Student: The chemical problem here is how to cover a strip of greasy and aromatic side chains that has charged loops at its edge. The target is an outer membrane protein beta-barrel domain-containing protein, and the binder is an 86-residue minibinder.

Target: MNTCLSLLMAVSMHIGLEGNYNNIHPHARCQIDNTITGAFYNSEESISIYAGKEFEIDRFVKLEVGLATGYSGGDIVPFMRYTDRGWFIAPAYEYDENNIGLTLGYEWKLK

Starting binder: GSYEEMAKALMRAQMRKDQETALRYARYTGSEKLERLADRLEELLDQEEPDFKALAILMIEIMGEMDEIVIEREENGEEDDDEFFQ

The predicted pose of the binder on its target:
Amino acid sequence: MNTCLSLLMAVSMHIGLEGNYNNIHPHARCQIDNTITGAFYNSEESISIYAGKEFEIDRFVKLEVGLATGYSGGDIVPFMRYTDRGWFIAPAYEYDENNIGLTLGYEWKLK
Amino acid sequence: GSYEEMAKALMRAQMRKDQETALRYARYTGSEKLERLADRLEELLDQEEPDFKALAILMIEIMGEMDEIVIEREENGEEDDDEFFQ
């Protein structure tokens, strides 16, 4: 039985932001070719659902771009995430404070 | 909170593993720059209360440098052992 599903866990830190954020993110991801969809427990302690594309920059580096729900800044927001062998960097926008920062983290497969 | 400190601790642990891999790869390829970066990461990781922003920036530099070396070696037809990229 072949499935597109991966179960993952991530930890993160938020740099340049003032708020308190959840740092542990269970994540279910389905990938077929370069299309990614999934759900995760986000930094605002809510469930995000996302869909997007993964682009291979080189052998190890991927760029993920798409749309996600579950954030207080809007019903649907764009996201971008740069990944390299489990490490990831994503720009972060703190809407209420009008701050721009970075999320840095590490993600690994559970199954 | 304790979750933030736990996340930091987990990321520091992964940084130490990646530091060791980077140092081995630097010696394997003869890269003096990667070796200096790996040595600097070790120094920061050994601090009692390391500046996490400095750790993050250095980790990004190391990963980028490793990627550049891998790409250059592939262009020159050189093959690396898989152990470095697990």

Tutor: Every structure and binding outcome here comes from prediction, and none from measurement. The binder's helix 1 lies across target strand residues including V11, M13 and W87. Helix 3 runs from the strands to the target's D58, R59, F60 and R85. Each step is compared with the current lead, initially the starting binder.

Student: The first step pairs Q14→E with F52→H. Q14 rests against the target's W87 and Y106, and F52 against its M13. Will the target be bound less tightly?

Tutor: Yes, far less tightly, by prediction. No dependable binding arrangement emerges. Added charge beside aromatic rings and a more polar ring beside methionine could each hurt, but their effects can't be separated.

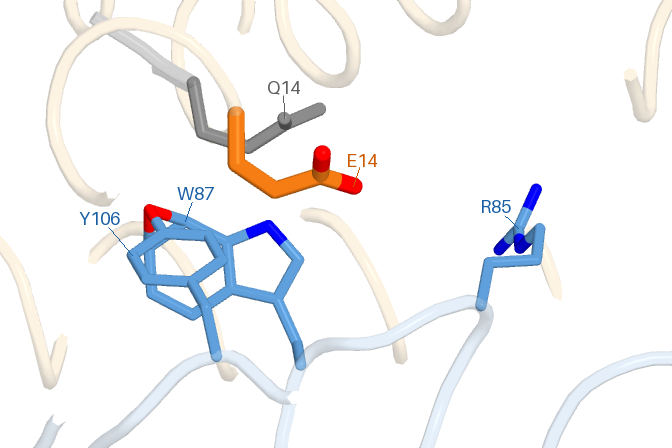
Q14→E beside the target's R85, W87 and Y106, with the old side chain gray, the new one orange and target residues blue. Throughout, dashed lines are the polar contacts of just the one model drawn; a bond that most other predictions lack is treated as absent in the text.

Student: The binder's loop residue F85 leans on the target's F60. Describe the change in predicted affinity from F85→H.

Tutor: It falls steeply, and the binder's placement becomes uncertain. Histidine is also a ring, but smaller and more polar, so it probably partners F60 poorly.

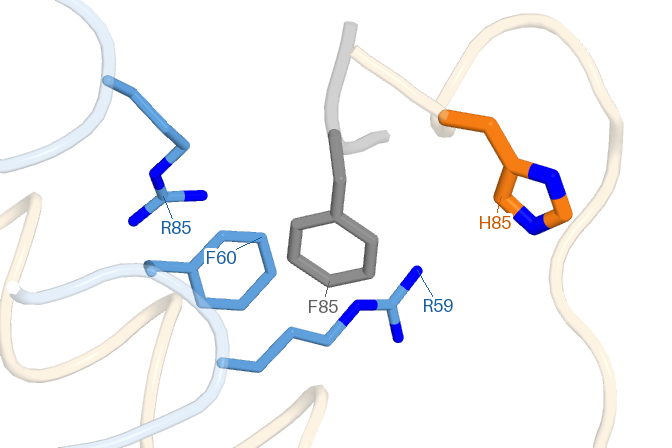
F85→H with the target's R59, F60 and R85.

Student: M63, in helix 3, touches the target's D84 and R85. What does M63→Y do to binding strength, together with F85→M at the F60 contact?

Tutor: Predicted strength decreases greatly, with no trustworthy complex. Tyrosine may crowd its neighbors, or methionine may lack the flat face that suits F60.

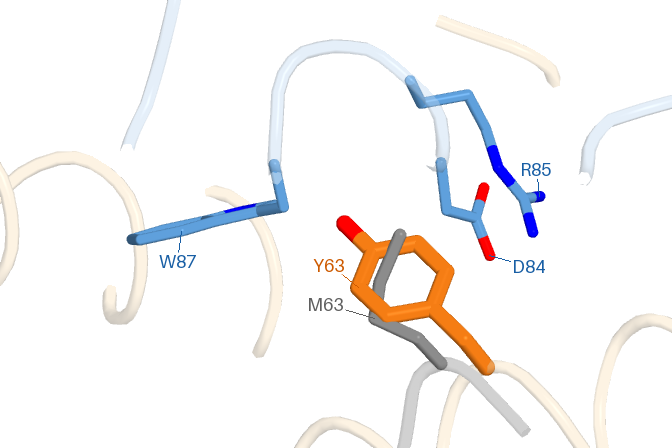
M63→Y with the target's D84, R85 and W87.

Student: Take F85→Q alone, again replacing the ring against the target's F60. Is the effect on affinity positive, negative or null?

Tutor: Negative, in the prediction. Glutamine keeps no consistent hold on the target, which suggests that the nonpolar contact matters. The binder's V70 also picks up target R59, while I71 loses target D58.

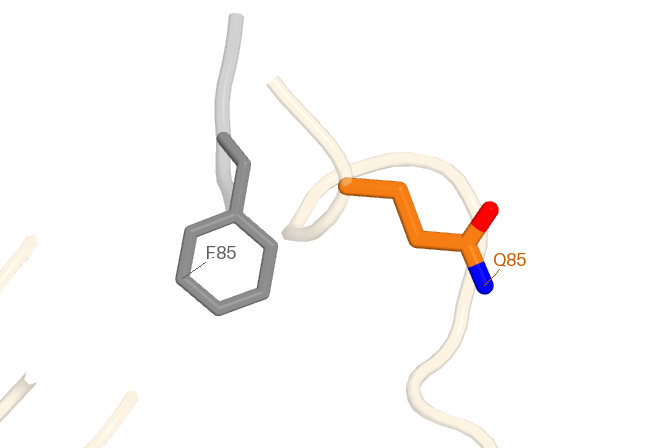
F85→Q, with the old binder laid onto the new pose and no target residue near enough to draw.

Student: E4, in helix 1, sits against the target's N23. Does E4→Q loosen binding?

Tutor: No, predicted binding is about equally tight, and the lead stays. Q4 only grazes N23. The binder's L10 trades target V11 for W108, and its I60 reaches target L104. The charge at position 4 seems dispensable.

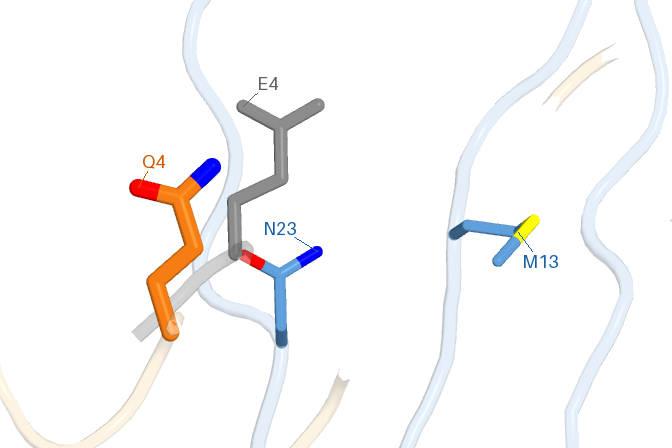
E4→Q with the target's M13 and N23.

Student: Neither Q47, in a binder loop, nor A54, in helix 3, consistently touches the target. How does predicted affinity change with Q47→E plus A54→E?

Tutor: It rises, and this becomes the current lead, with both mutations carried forward. Neither glutamate makes a lasting target contact, so the contacts don't explain the gain. An effect on the binder's fold or overall charge is possible, and neither mutation can be credited alone.

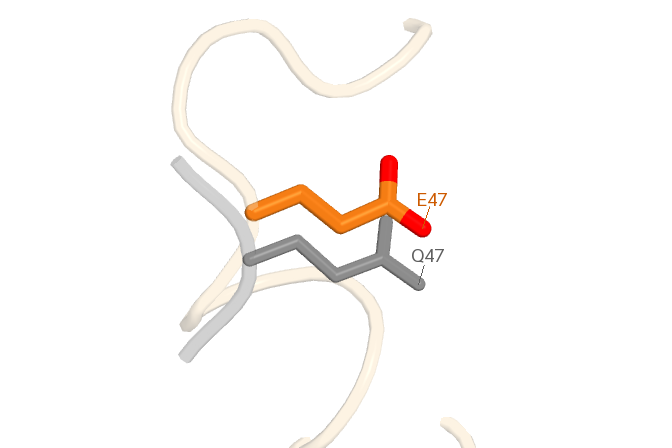
Q47→E, with no target residue near enough to draw.

Student: In this lead, K53 lies against the target's I15, and F85 against its F60. What is the impact of K53→W with F85→D?

Tutor: Predicted binding strength drops sharply. W53 still meets I15, and the binder's M6 gains target I24, but D85 merely brushes target R59. Given the earlier changes at 85, losing the ring is a likely cause, though tryptophan may contribute.

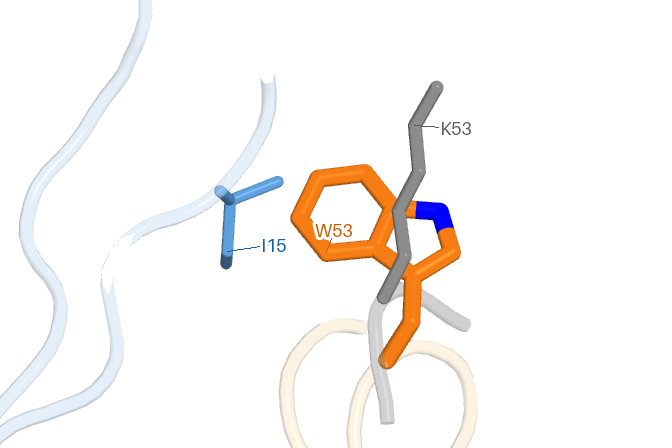
K53→W with the target's I15.

Student: E4 now touches the target's M13 and N23, and A7 its V11. Which way do E4→D and A7→N together move affinity?

Tutor: The computed effect is strongly negative. D4 hardly reaches N23. N7 touches V11 and N23 and hydrogen-bonds to the backbone of target S12, but the binder's K8 loses target M13 and its M11 loses target L104. The new bond apparently can't offset a poorer fit. Both new residues also tend to favor helices less.

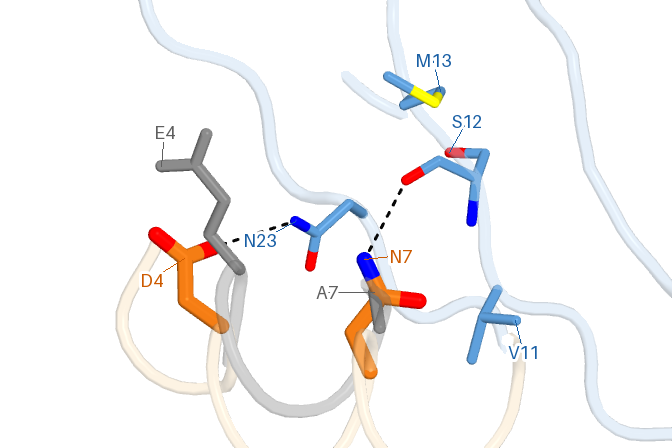
A7→N and E4→D with the target's V11, S12, M13 and N23.

Student: D67, in helix 3, forms a salt bridge with the target's R85 and touches its F60, but lies near the like charges of its D58 and D84. Will binding be weaker after D67→W?

Tutor: Yes, much weaker in the prediction, with no reliable docking. Tryptophan removes the repulsion, but also gives up the salt bridge and adds considerable bulk.

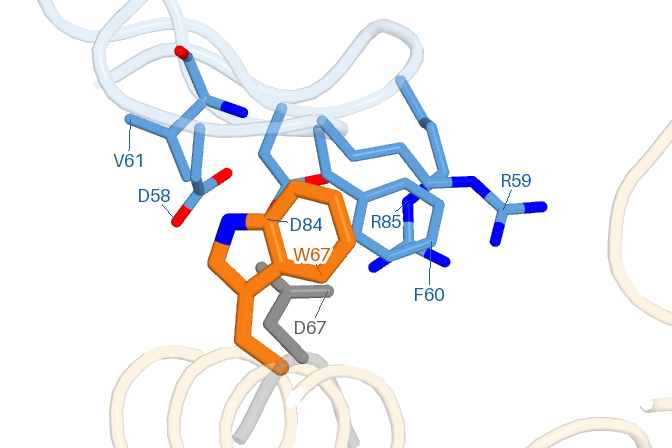
D67→W laid onto the earlier design's pose, with target residues including D58, F60, D84 and R85.

Student: And what happens to predicted affinity with D67→Q at that same salt bridge?

Tutor: It falls heavily, and again the binder finds no settled position. Glutamine is polar and much smaller than tryptophan, so bulk alone is an unlikely explanation. Pairing with target R85 probably outweighs the nearby repulsion.

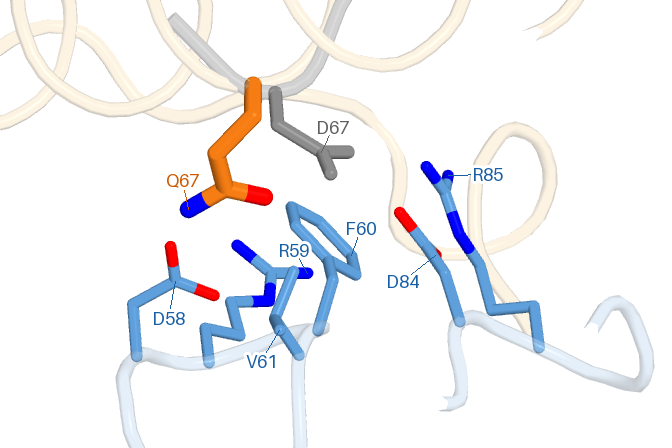
D67→Q laid onto the earlier design's pose, with target residues including D58, F60, D84 and R85.

Student: V70, in helix 3, rests on the target's F60. How does V70→A affect binding strength?

Tutor: Predicted strength increases, and V70→A joins the current lead. Alanine keeps the F60 contact, and the binder's I71 now reaches that ring too. The smaller side chain probably lets the helix nestle closer, and alanine also suits a helix better than valine.

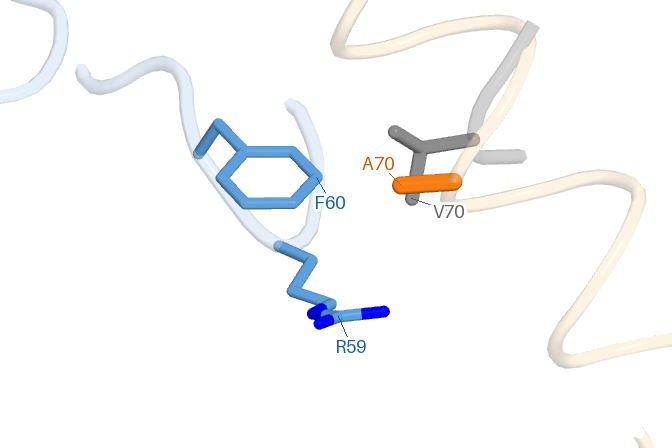
V70→A with the target's R59 and F60.

Student: F52 meets the target's M13, and M63 now touches its R85 and W87. Is F52→L with M63→F positive, negative or null?

Tutor: Strongly negative, as modelled, leaving no credible bound arrangement. Both positions stay hydrophobic, so shape may matter as well as greasiness, but I can't tell which mutation is responsible.

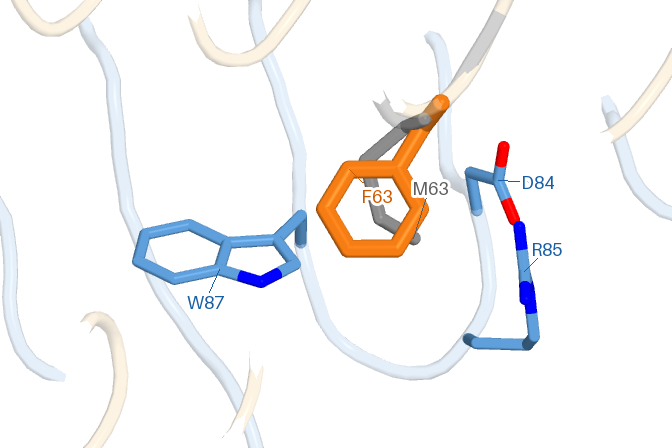
M63→F laid onto the earlier design's pose, with the target's D84, R85 and W87.

Student: I71 lies against the target's D58 and F60. Is the target held less tightly after I71→H?

Tutor: Yes, far less tightly, the prediction says. The binder shifts, H71 makes no persistent contact, and A70 comes away from F60. Isoleucine's nonpolar surface seems to help seat this end of the helix.

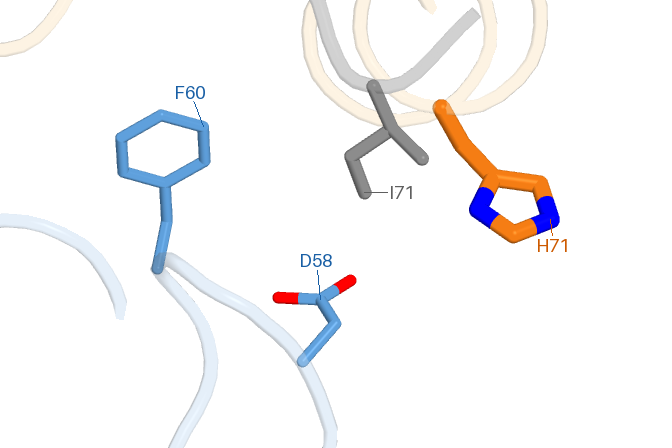
I71→H with the target's D58 and F60.

Student: The binder's F85 currently touches both F60 and R85 of the target. Describe predicted affinity after F85→T.

Tutor: It falls a long way. Threonine only skims target R59, and is probably too short and polar to replace a phenyl ring.

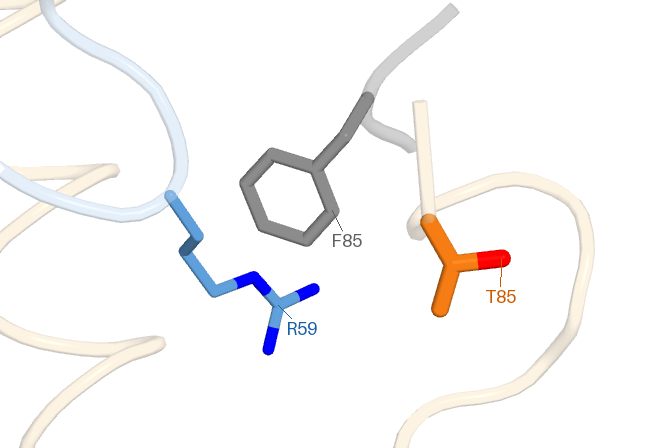
F85→T, with the old binder laid onto the new pose and the target's R59 drawn.

Student: A7 sits on the target's V11, while D67 touches its F60 and pairs with its R85, close to its D84. What do A7→S and D67→V do to binding strength?

Tutor: Predicted strength decreases greatly, and the complex is left uncertain. Valine can't form the salt bridge, which fits the other results at 67, though serine's polarity beside V11 could also cost something.

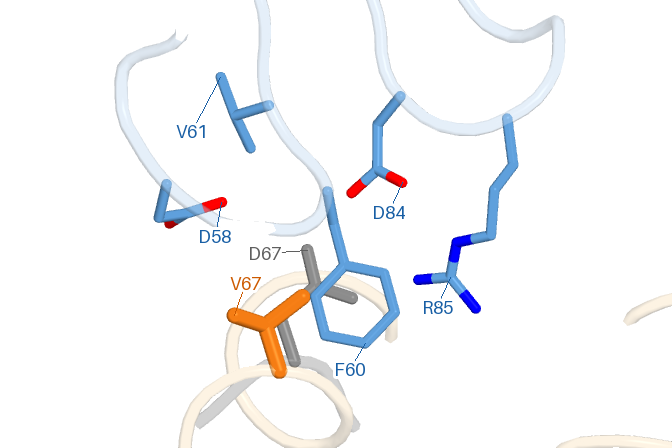
D67→V laid onto the earlier design's pose, with target residues including F60, D84 and R85.

Student: What is the sign of the effect when M63, against the target's R85 and W87, is changed alone by M63→H?

Tutor: Negative, by prediction. Histidine keeps W87 but loses R85. A flexible methionine may span the two better than a ring, which is consistent with the paired steps that put tyrosine or phenylalanine here.

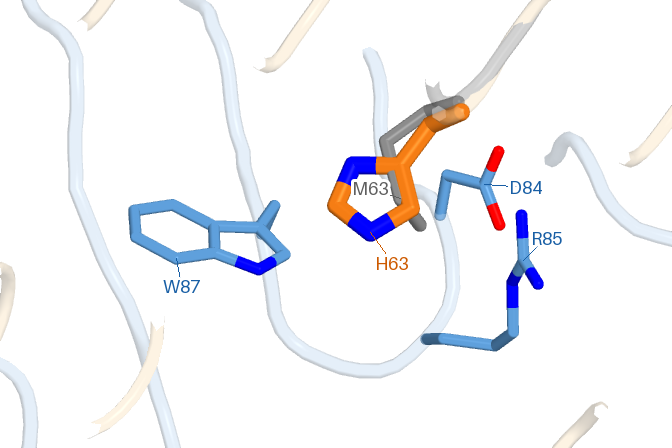
M63→H with the target's D84, R85 and W87.

Student: The binder's M15, in helix 1, lies on the target's W87. Will M15→N weaken binding?

Tutor: Yes, severely, as computed, and no convincing placement remains. A short polar amide is probably poor cover for the broad indole ring.

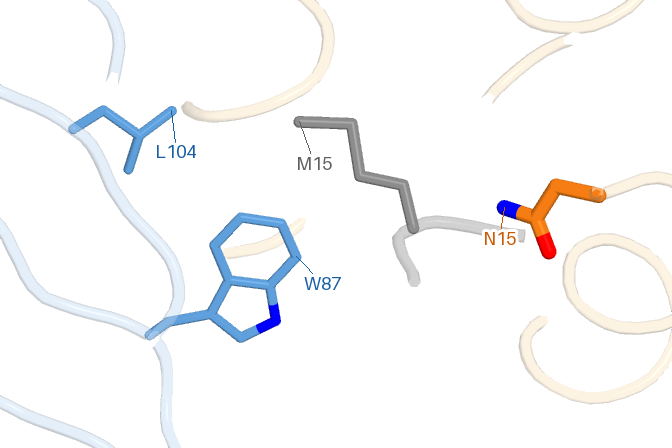
M15→N laid onto the earlier design's pose, with the target's W87 and L104.

Student: How does predicted affinity respond to M15→L at that same W87 contact?

Tutor: It falls, though less than with asparagine. Leucine still touches W87, but the binder's M11 loses target G105, and Q14 loses its hydrogen bond to target Y106. Nonpolar character seems to help, while branching may disturb the neighbors' fit.

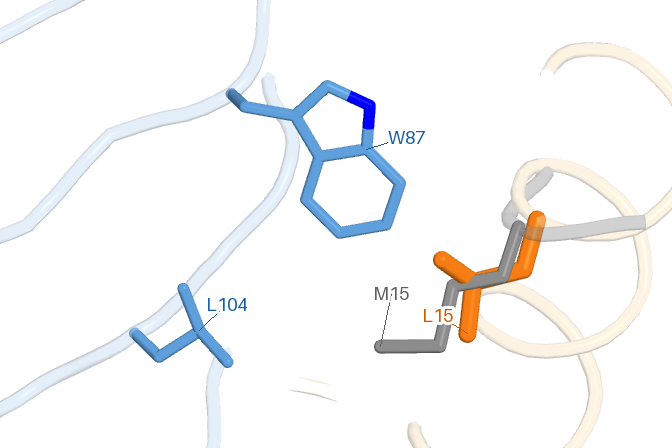
M15→L with the target's W87 and L104.

Student: Which design is best overall?

Tutor: The one carrying Q47→E, A54→E and V70→A. It is predicted to bind far better than the start, and its interface is modelled with confidence.

Its sequence: GSYEEMAKALMRAQMRKDQETALRYARYTGSEKLERLADRLEELLDEEEPDFKELAILMIEIMGEMDEIAIEREENGEEDDDEFFQ

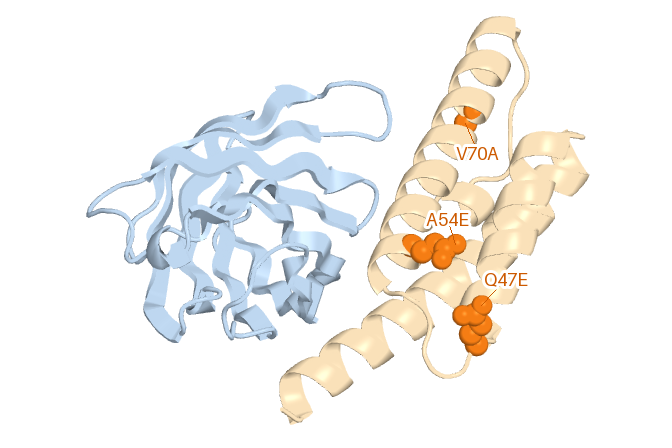
The whole final complex, with the target pale blue, the binder pale orange and side chains that differ from the start as orange spheres.

Student: So what does this target want from a binder?

Tutor: The predictions favor a closely fitted nonpolar cover over two of its aromatic residues. Around target W87, that means flexible methionines at binder positions 15 and 63. The binder's M11, Q14, D18 and M59 also meet that ring, though their separate contributions aren't tested. Around target F60, it means a small alanine at 70, a hydrophobic isoleucine at 71 and phenylalanine at 85.

They also favor aspartate at binder position 67, paired with target R85 despite the acid nearby. A7 and F52 are worth keeping against target V11 and M13, although they change only in paired steps. Position 4 tolerates glutamine, and glutamates at 47 and 54 help as a pair without steady target contact.

The predictions argue against polar replacements at 15, 71 and 85, rings at 63, and removing the charge at 67. Beside target F60, they favor leaving room at 70 so that the neighboring side chain can share the ring.